The binder covers a two-part surface on the UPF0352 protein Shal_2512 from Shewanella halifaxensis: the C-terminal helix and the loop at the N-terminus. It is a 93-residue minibinder whose third helix supplies most of the contacts. All structures and binding outcomes here are computed, not measured.

Target sequence: MAIQSKYSNTQVESIIAELLAVLEKHQAPTDLSLMALGNCVTHLLQNKVPAESRKVVTEQFAKALSQSVKTN

Starting binder sequence: MSEKEKVLEELEIMREILKFMREIIENEDDPSAKELLAIIDDLMSDIEELIEKIKKSGDELPDDIYILVELLIWMFNSLVKAVIKYIKKKLSQ

Each round changes the binder and compares the result with the baseline, the best design up to that point.

## Round 1

In p.Ile67Asn/p.Glu70Gln, the original isoleucine packs against target Val57, while the glutamate hydrogen-bonds to target Ser5 and the Lys6 backbone and lies against Tyr7. As far as predicted binding goes, the pair is detrimental and is dropped. The variant cannot be placed on the target with confidence, so its contacts are unknown. Losing either a hydrophobic contact or a charged hydrogen-bond acceptor could be responsible.

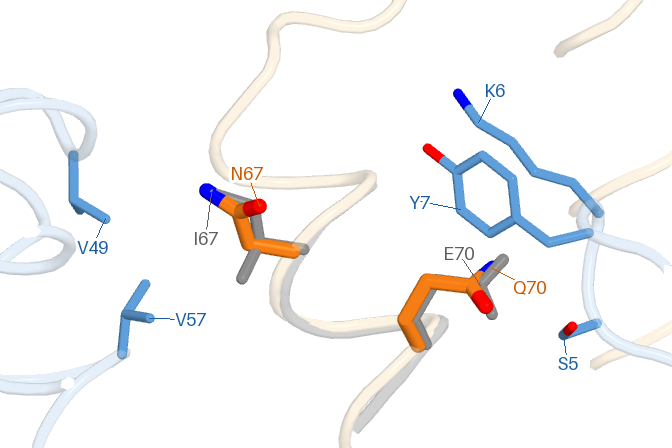
The p.Ile67Asn/p.Glu70Gln sites near target Ser5, Lys6, Tyr7 and Val57, with old side chains gray, new ones orange and target residues blue. Here and below, any dashes link polar atoms that lie close in one sampled model; a bond that most other predictions lack is treated as absent in the text.

## Round 2

The p.Ile39Asp/p.Ala82Gln changes replace a helix 2 residue touching target Gln67 and a helix 3 residue touching target Thr71. They seem to help predicted binding and enter the baseline. Asp39 hydrogen-bonds to target Gln67 and forms a salt bridge with Lys70; Gln82 hydrogen-bonds to the same glutamine's side chain and backbone. Polar partners probably suit this polar end of the target helix, though the credit cannot be divided.

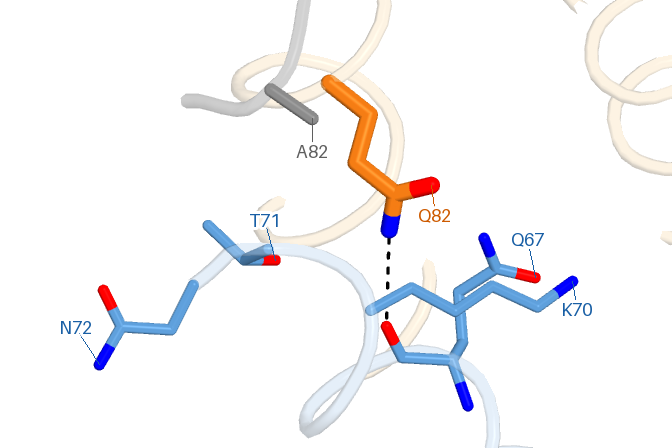
The p.Ala82Gln change beside target Gln67, Lys70 and Thr71.

## Round 3

With p.Ile13Lys/p.Val80Ala, the outgoing helix 1 isoleucine rests on target Ile3, and the valine has no consistent partner. In a word, the prediction is better, and both changes are kept. Lys13 still packs against target Ile3, while Ala80 grazes target Met1, which binder Phe20 now contacts too. The smaller alanine may make room for the target's N-terminus, but neither change is tested alone.

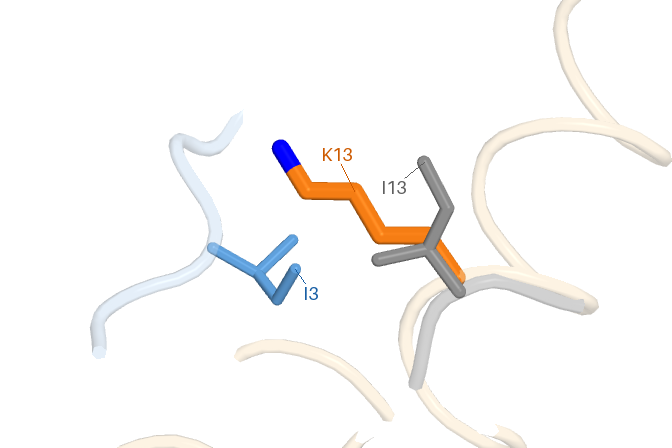
The p.Ile13Lys change beside target Ile3.

## Round 4

The p.Glu10Asp/p.Phe20His pair alters helix 1, where Glu10 brushes target Ile3 and Gln4 and Phe20 packs against target Met1. When it is introduced, predicted binding is essentially unchanged, and the baseline stays. Neither replacement holds a lasting contact, suggesting that the original contacts contribute little.

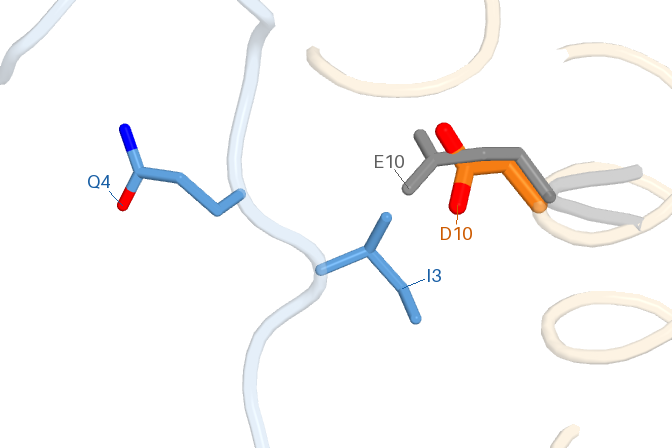
The p.Glu10Asp change near target Ile3 and Gln4.

## Round 5

In p.Lys13Tyr/p.Asn77Phe, the lysine lies against target Ile3, and the asparagine touches target Ala2 and hydrogen-bonds to the Ile3 backbone. The pair leaves predicted affinity about as it is and is not retained. Both rings pack on target Ile3, and Tyr13 also reaches Met1. Added packing may offset the asparagine's lost hydrogen bond.

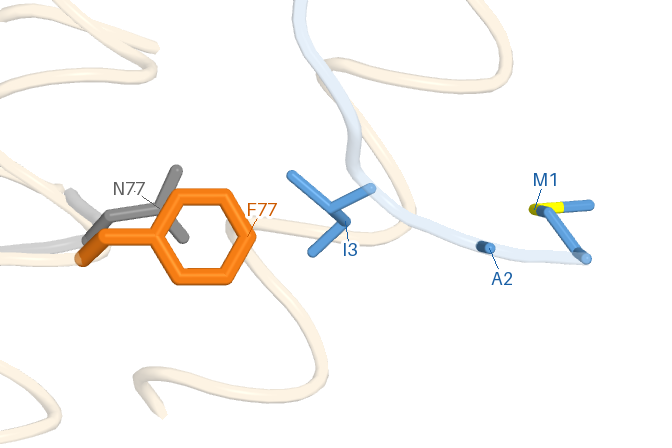
The p.Asn77Phe change beside target Met1, Ala2 and Ile3.

## Round 6

The p.Asp46Tyr/p.Ile73Val changes replace a helix 2 aspartate salt-bridged to target Lys63 and an isoleucine packed against target Ile3 and Ser5. For predicted binding, they are strongly detrimental and are discarded. Val73 keeps the same partners, but Tyr46 packs on target Gln60 instead, and binder Asp42 also loses its bridge to target Lys63. Leaving that lysine without its acidic partners is a likely cost, although the smaller valine may contribute.

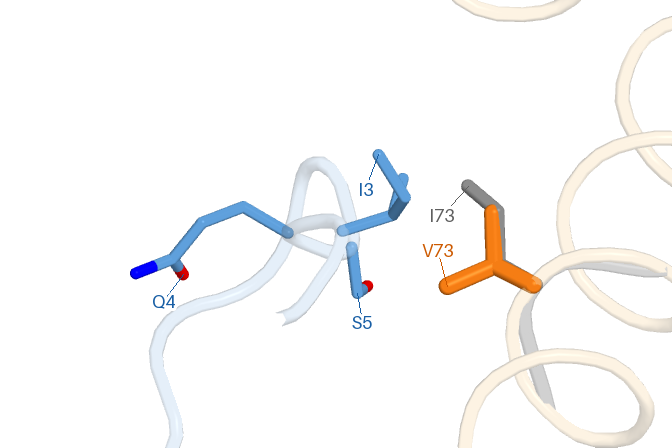
The p.Ile73Val change beside target Ile3, Gln4 and Ser5.

## Round 7

With p.Glu10Asn/p.Leu71Gln, the glutamate only skims target Ile3 and Gln4, whereas the leucine packs against target Gln60 and Phe61. The changes seem to hurt predicted binding, so the baseline holds. Asn10 grazes target Gln4; Gln71 keeps the leucine's partners and adds hydrogen bonds to target Gln60 and the Val57 backbone. These bonds may not repay the cost of burying an amide beside an aromatic ring.

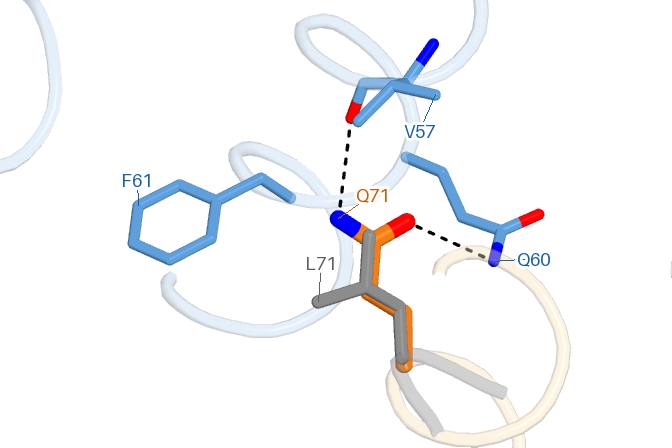
The p.Leu71Gln change beside target Val57, Gln60 and Phe61.

## Round 8

In p.Asp39Asn/p.Asp64Thr, the first aspartate engages target Gln67 and Lys70, and the second, on helix 3, hydrogen-bonds to target Ser53. The predicted result is worse, and neither change is kept. Thr64 preserves the serine contact, while Asn39 retains its hydrogen bond to target Gln67 but loses the salt bridge. That lost charge pairing is a plausible cause.

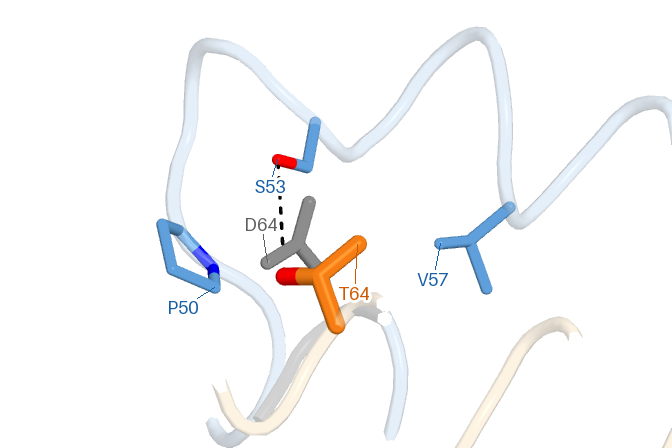
The p.Asp64Thr change near target Pro50, Ser53 and Val57.

## Round 9

The p.Glu10Asp/p.Lys81Ser pair shortens the glutamate that brushes target Ile3 and Gln4 and a helix 3 lysine resting on target Thr71. Once it is introduced, modelled binding stays much the same, as does the baseline. Neither new residue keeps a regular contact, so both positions appear peripheral.

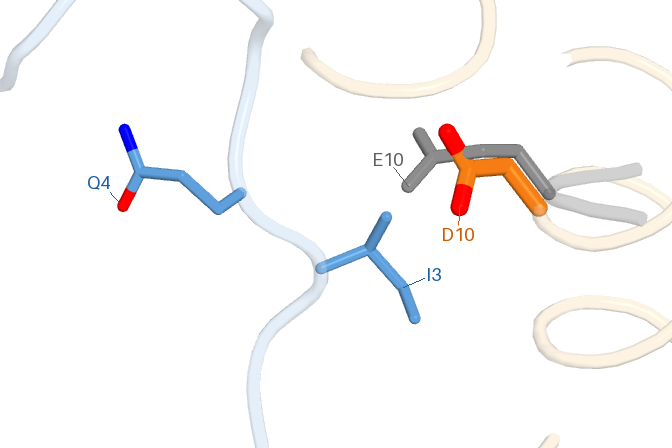
The p.Glu10Asp change with target Ile3 and Gln4.

## Round 10

In p.Ile73Trp/p.Gln82Asn, the isoleucine packs against target Ile3 and Ser5, and the glutamine hydrogen-bonds to target Gln67 and Thr71. The pair weakens predicted affinity and is set aside. Trp73 adds contact with target Gln4, but binder Met14, Phe20 and Glu70 lose packing on the target's N-terminal loop. Asn82 makes only a backbone hydrogen bond to target Asn72. The bulky ring may displace the loop, and the shorter amide may add to the cost.

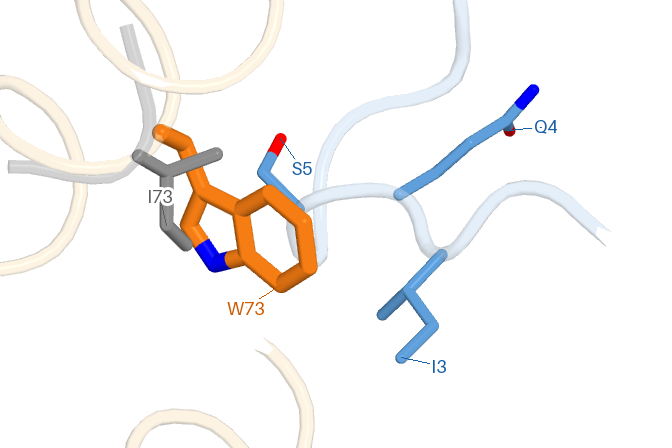
The p.Ile73Trp change beside target Ile3, Gln4 and Ser5.

## Round 11

The p.Ser78Arg/p.Lys85Leu changes affect helix 3, where the serine sits against target Gln67 and Ser68, with a backbone hydrogen bond to Thr71, and the lysine grazes target Thr71 and Asn72. Their predicted effect is strongly detrimental, and they are dropped. Arg78 hydrogen-bonds to the target Ser68 backbone, and Leu85 has no stable partner. Binder Leu72, Met75 and Leu79 all lose contact with target Gln60 or Gln67, suggesting that the large arginine wedges the helices apart.

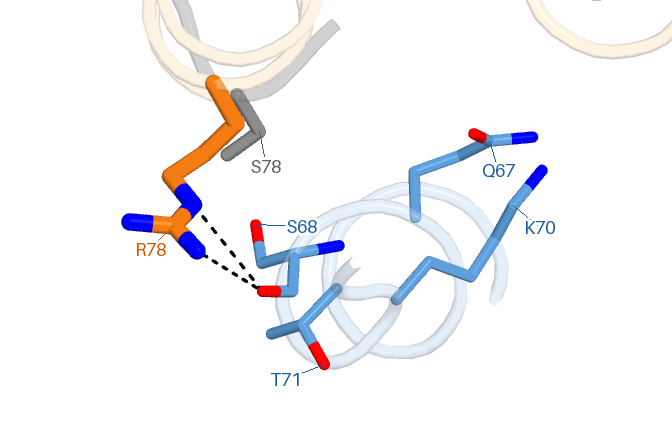
The p.Ser78Arg change beside target Gln67, Ser68 and Thr71.

## Round 12

With p.Leu71Met/p.Ile73Val, the leucine starts against target Gln60 and Phe61, and the isoleucine against target Ile3 and Ser5. The changes appear to hurt predicted binding and are not adopted. Both replacements keep those partners, though binder Leu72, Met75 and Leu79 lose contact with the target helix. Side-chain shape may matter here, but the contacts do not reveal which change is responsible.

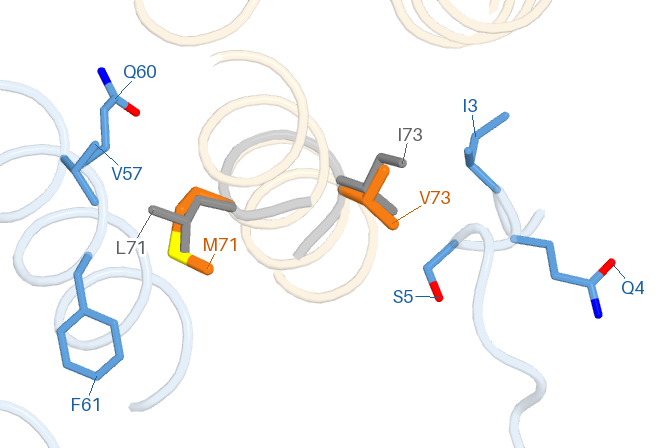
The p.Leu71Met/p.Ile73Val changes near target Ile3, Ser5, Gln60 and Phe61.

## Round 13

The p.Asp39Glu/p.Asp64Glu pair lengthens the acid facing target Gln67 and Lys70 and the one bonded to target Ser53. The prediction comes out worse, leaving the baseline in place. Glu64 keeps the serine contact; Glu39 keeps the salt bridge but loses target Gln67. Together with round 8, this suggests that aspartate's length and charge let position 39 serve both partners, although position 64 changes in both rounds.

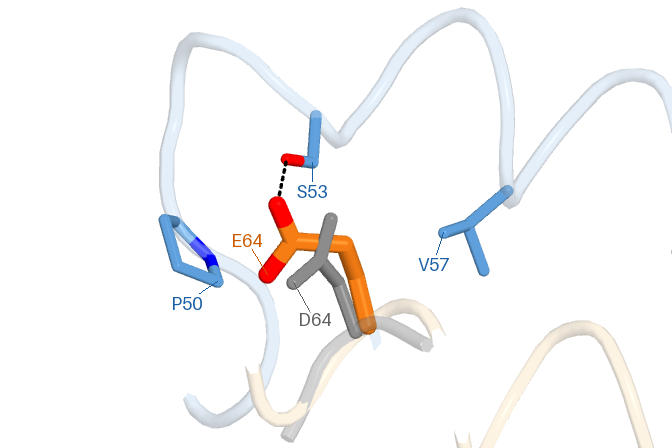
The p.Asp64Glu change near target Pro50, Ser53 and Val57.

## Round 14

In p.Lys81Ala/p.Gln82Ser, the lysine rests on target Thr71, and the glutamine contacts target Gln67, Lys70 and Thr71. With these changes, predicted binding is essentially unaltered, and they are not carried forward. Ala81 skims target Thr71, and Ser82 hydrogen-bonds to it. The glutamine's wider network therefore seems dispensable in this setting.

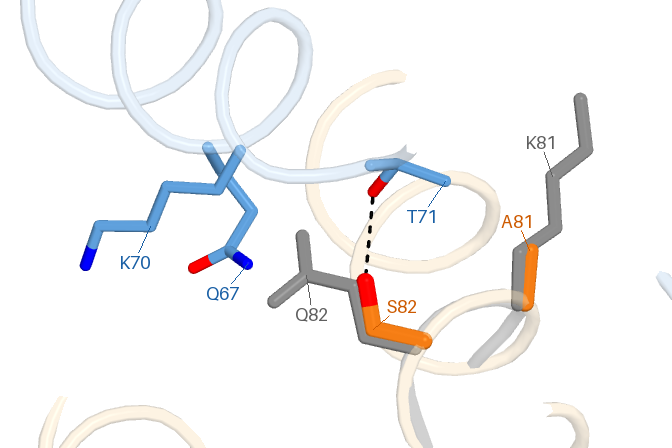
The p.Lys81Ala/p.Gln82Ser changes beside target Gln67, Lys70 and Thr71.

## Round 15

The p.Asp39Glu/p.Gln82Ser pair replaces two residues that each hydrogen-bond to target Gln67 and contact Lys70. It lowers predicted affinity, and the baseline stands. Glu39 keeps only the salt bridge, and Ser82 merely brushes target Gln67 and Asn72. Since serine is tolerated in round 14, the likelier cause is the glutamate, or the loss of both residues' bonds to target Gln67 at once.

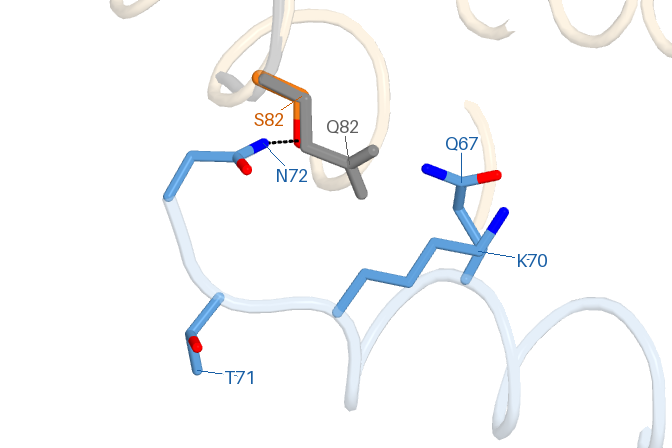
The p.Gln82Ser change near target Gln67, Lys70 and Asn72.

## Round 16

With p.Asp46Gln/p.Gln82Ser, the aspartate initially pairs with target Lys63, and the glutamine bonds to target Gln67 and Thr71. As far as modelled binding goes, the combination is detrimental and is discarded. Gln46 trades the salt bridge for a hydrogen bond to target Gln60, and Ser82 makes only glancing contacts. As in round 6, removing the charge at position 46 is the probable cost.

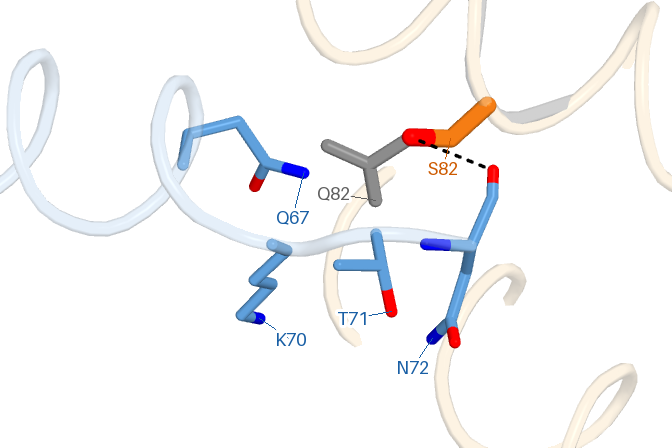
The p.Gln82Ser change near target Gln67, Lys70 and Thr71.

## Round 17

In p.Met75Thr/p.Phe76His, on helix 3, the methionine packs against target Lys63, Ala64 and Gln67, and the phenylalanine against target Ile3. The changes seem to help predicted binding and join the baseline. Thr75 touches only target Gln67, while His76 keeps the Ile3 contact and adds a hydrogen bond to the target Met1 backbone. A ring that both packs and bonds may hold the N-terminus better, though the threonine could also be responsible.

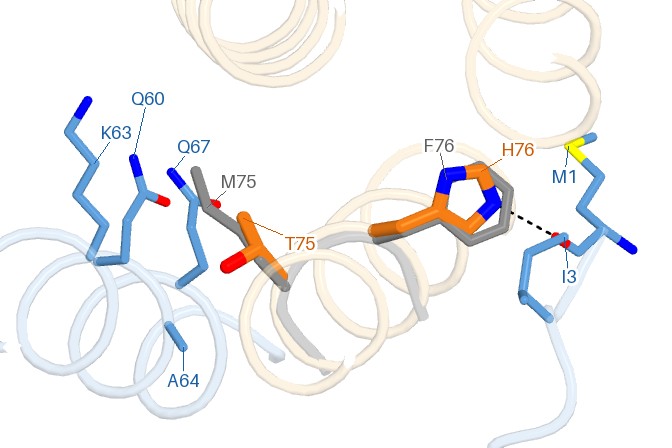
The p.Met75Thr/p.Phe76His changes near target Met1, Ile3, Lys63, Ala64 and Gln67.

## What the predictions favor

The best design carries p.Ile13Lys/p.Ile39Asp/p.Met75Thr/p.Phe76His/p.Val80Ala/p.Ala82Gln. It is predicted to bind far better than the start, with a confidently modelled interface.

Final binder sequence: MSEKEKVLEELEKMREILKFMREIIENEDDPSAKELLADIDDLMSDIEELIEKIKKSGDELPDDIYILVELLIWTHNSLAKQVIKYIKKKLSQ

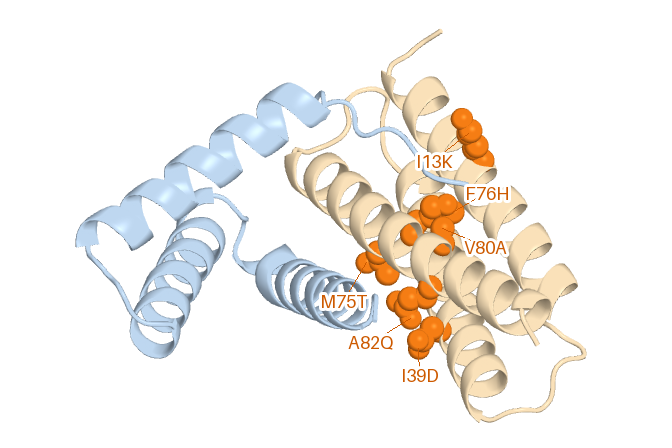
The final complex, with the target pale blue, the binder pale orange and side chains differing from the start as orange spheres.

Along the target helix, the predictions favor a hydrophobic center: binder Ile67 and Leu71, with the untested Leu68 and Trp74, cover target Val56, Val57, Phe61, Ala64 and Leu65. Short acids suit the flank, with binder Asp42 and Asp46 facing target Lys63, and Asp39 engaging both target Gln67 and Lys70. Binder position 78 appears to need a small side chain.

At the target's N-terminal loop, the favored binder combines packing around Ile3, including from its own Ile73, with hydrogen bonds from Glu70, His76 and Asn77. Binder positions 10, 20 and 81 look permissive, and 13, 77 and 82 tolerate some substitution.

Because the changes come in pairs, the cautions are inferences. The predictions argue against polar residues in the hydrophobic center, neutralizing binder Asp39 or Asp46, lengthening Asp39, resizing Ile73, and adding bulk at position 78.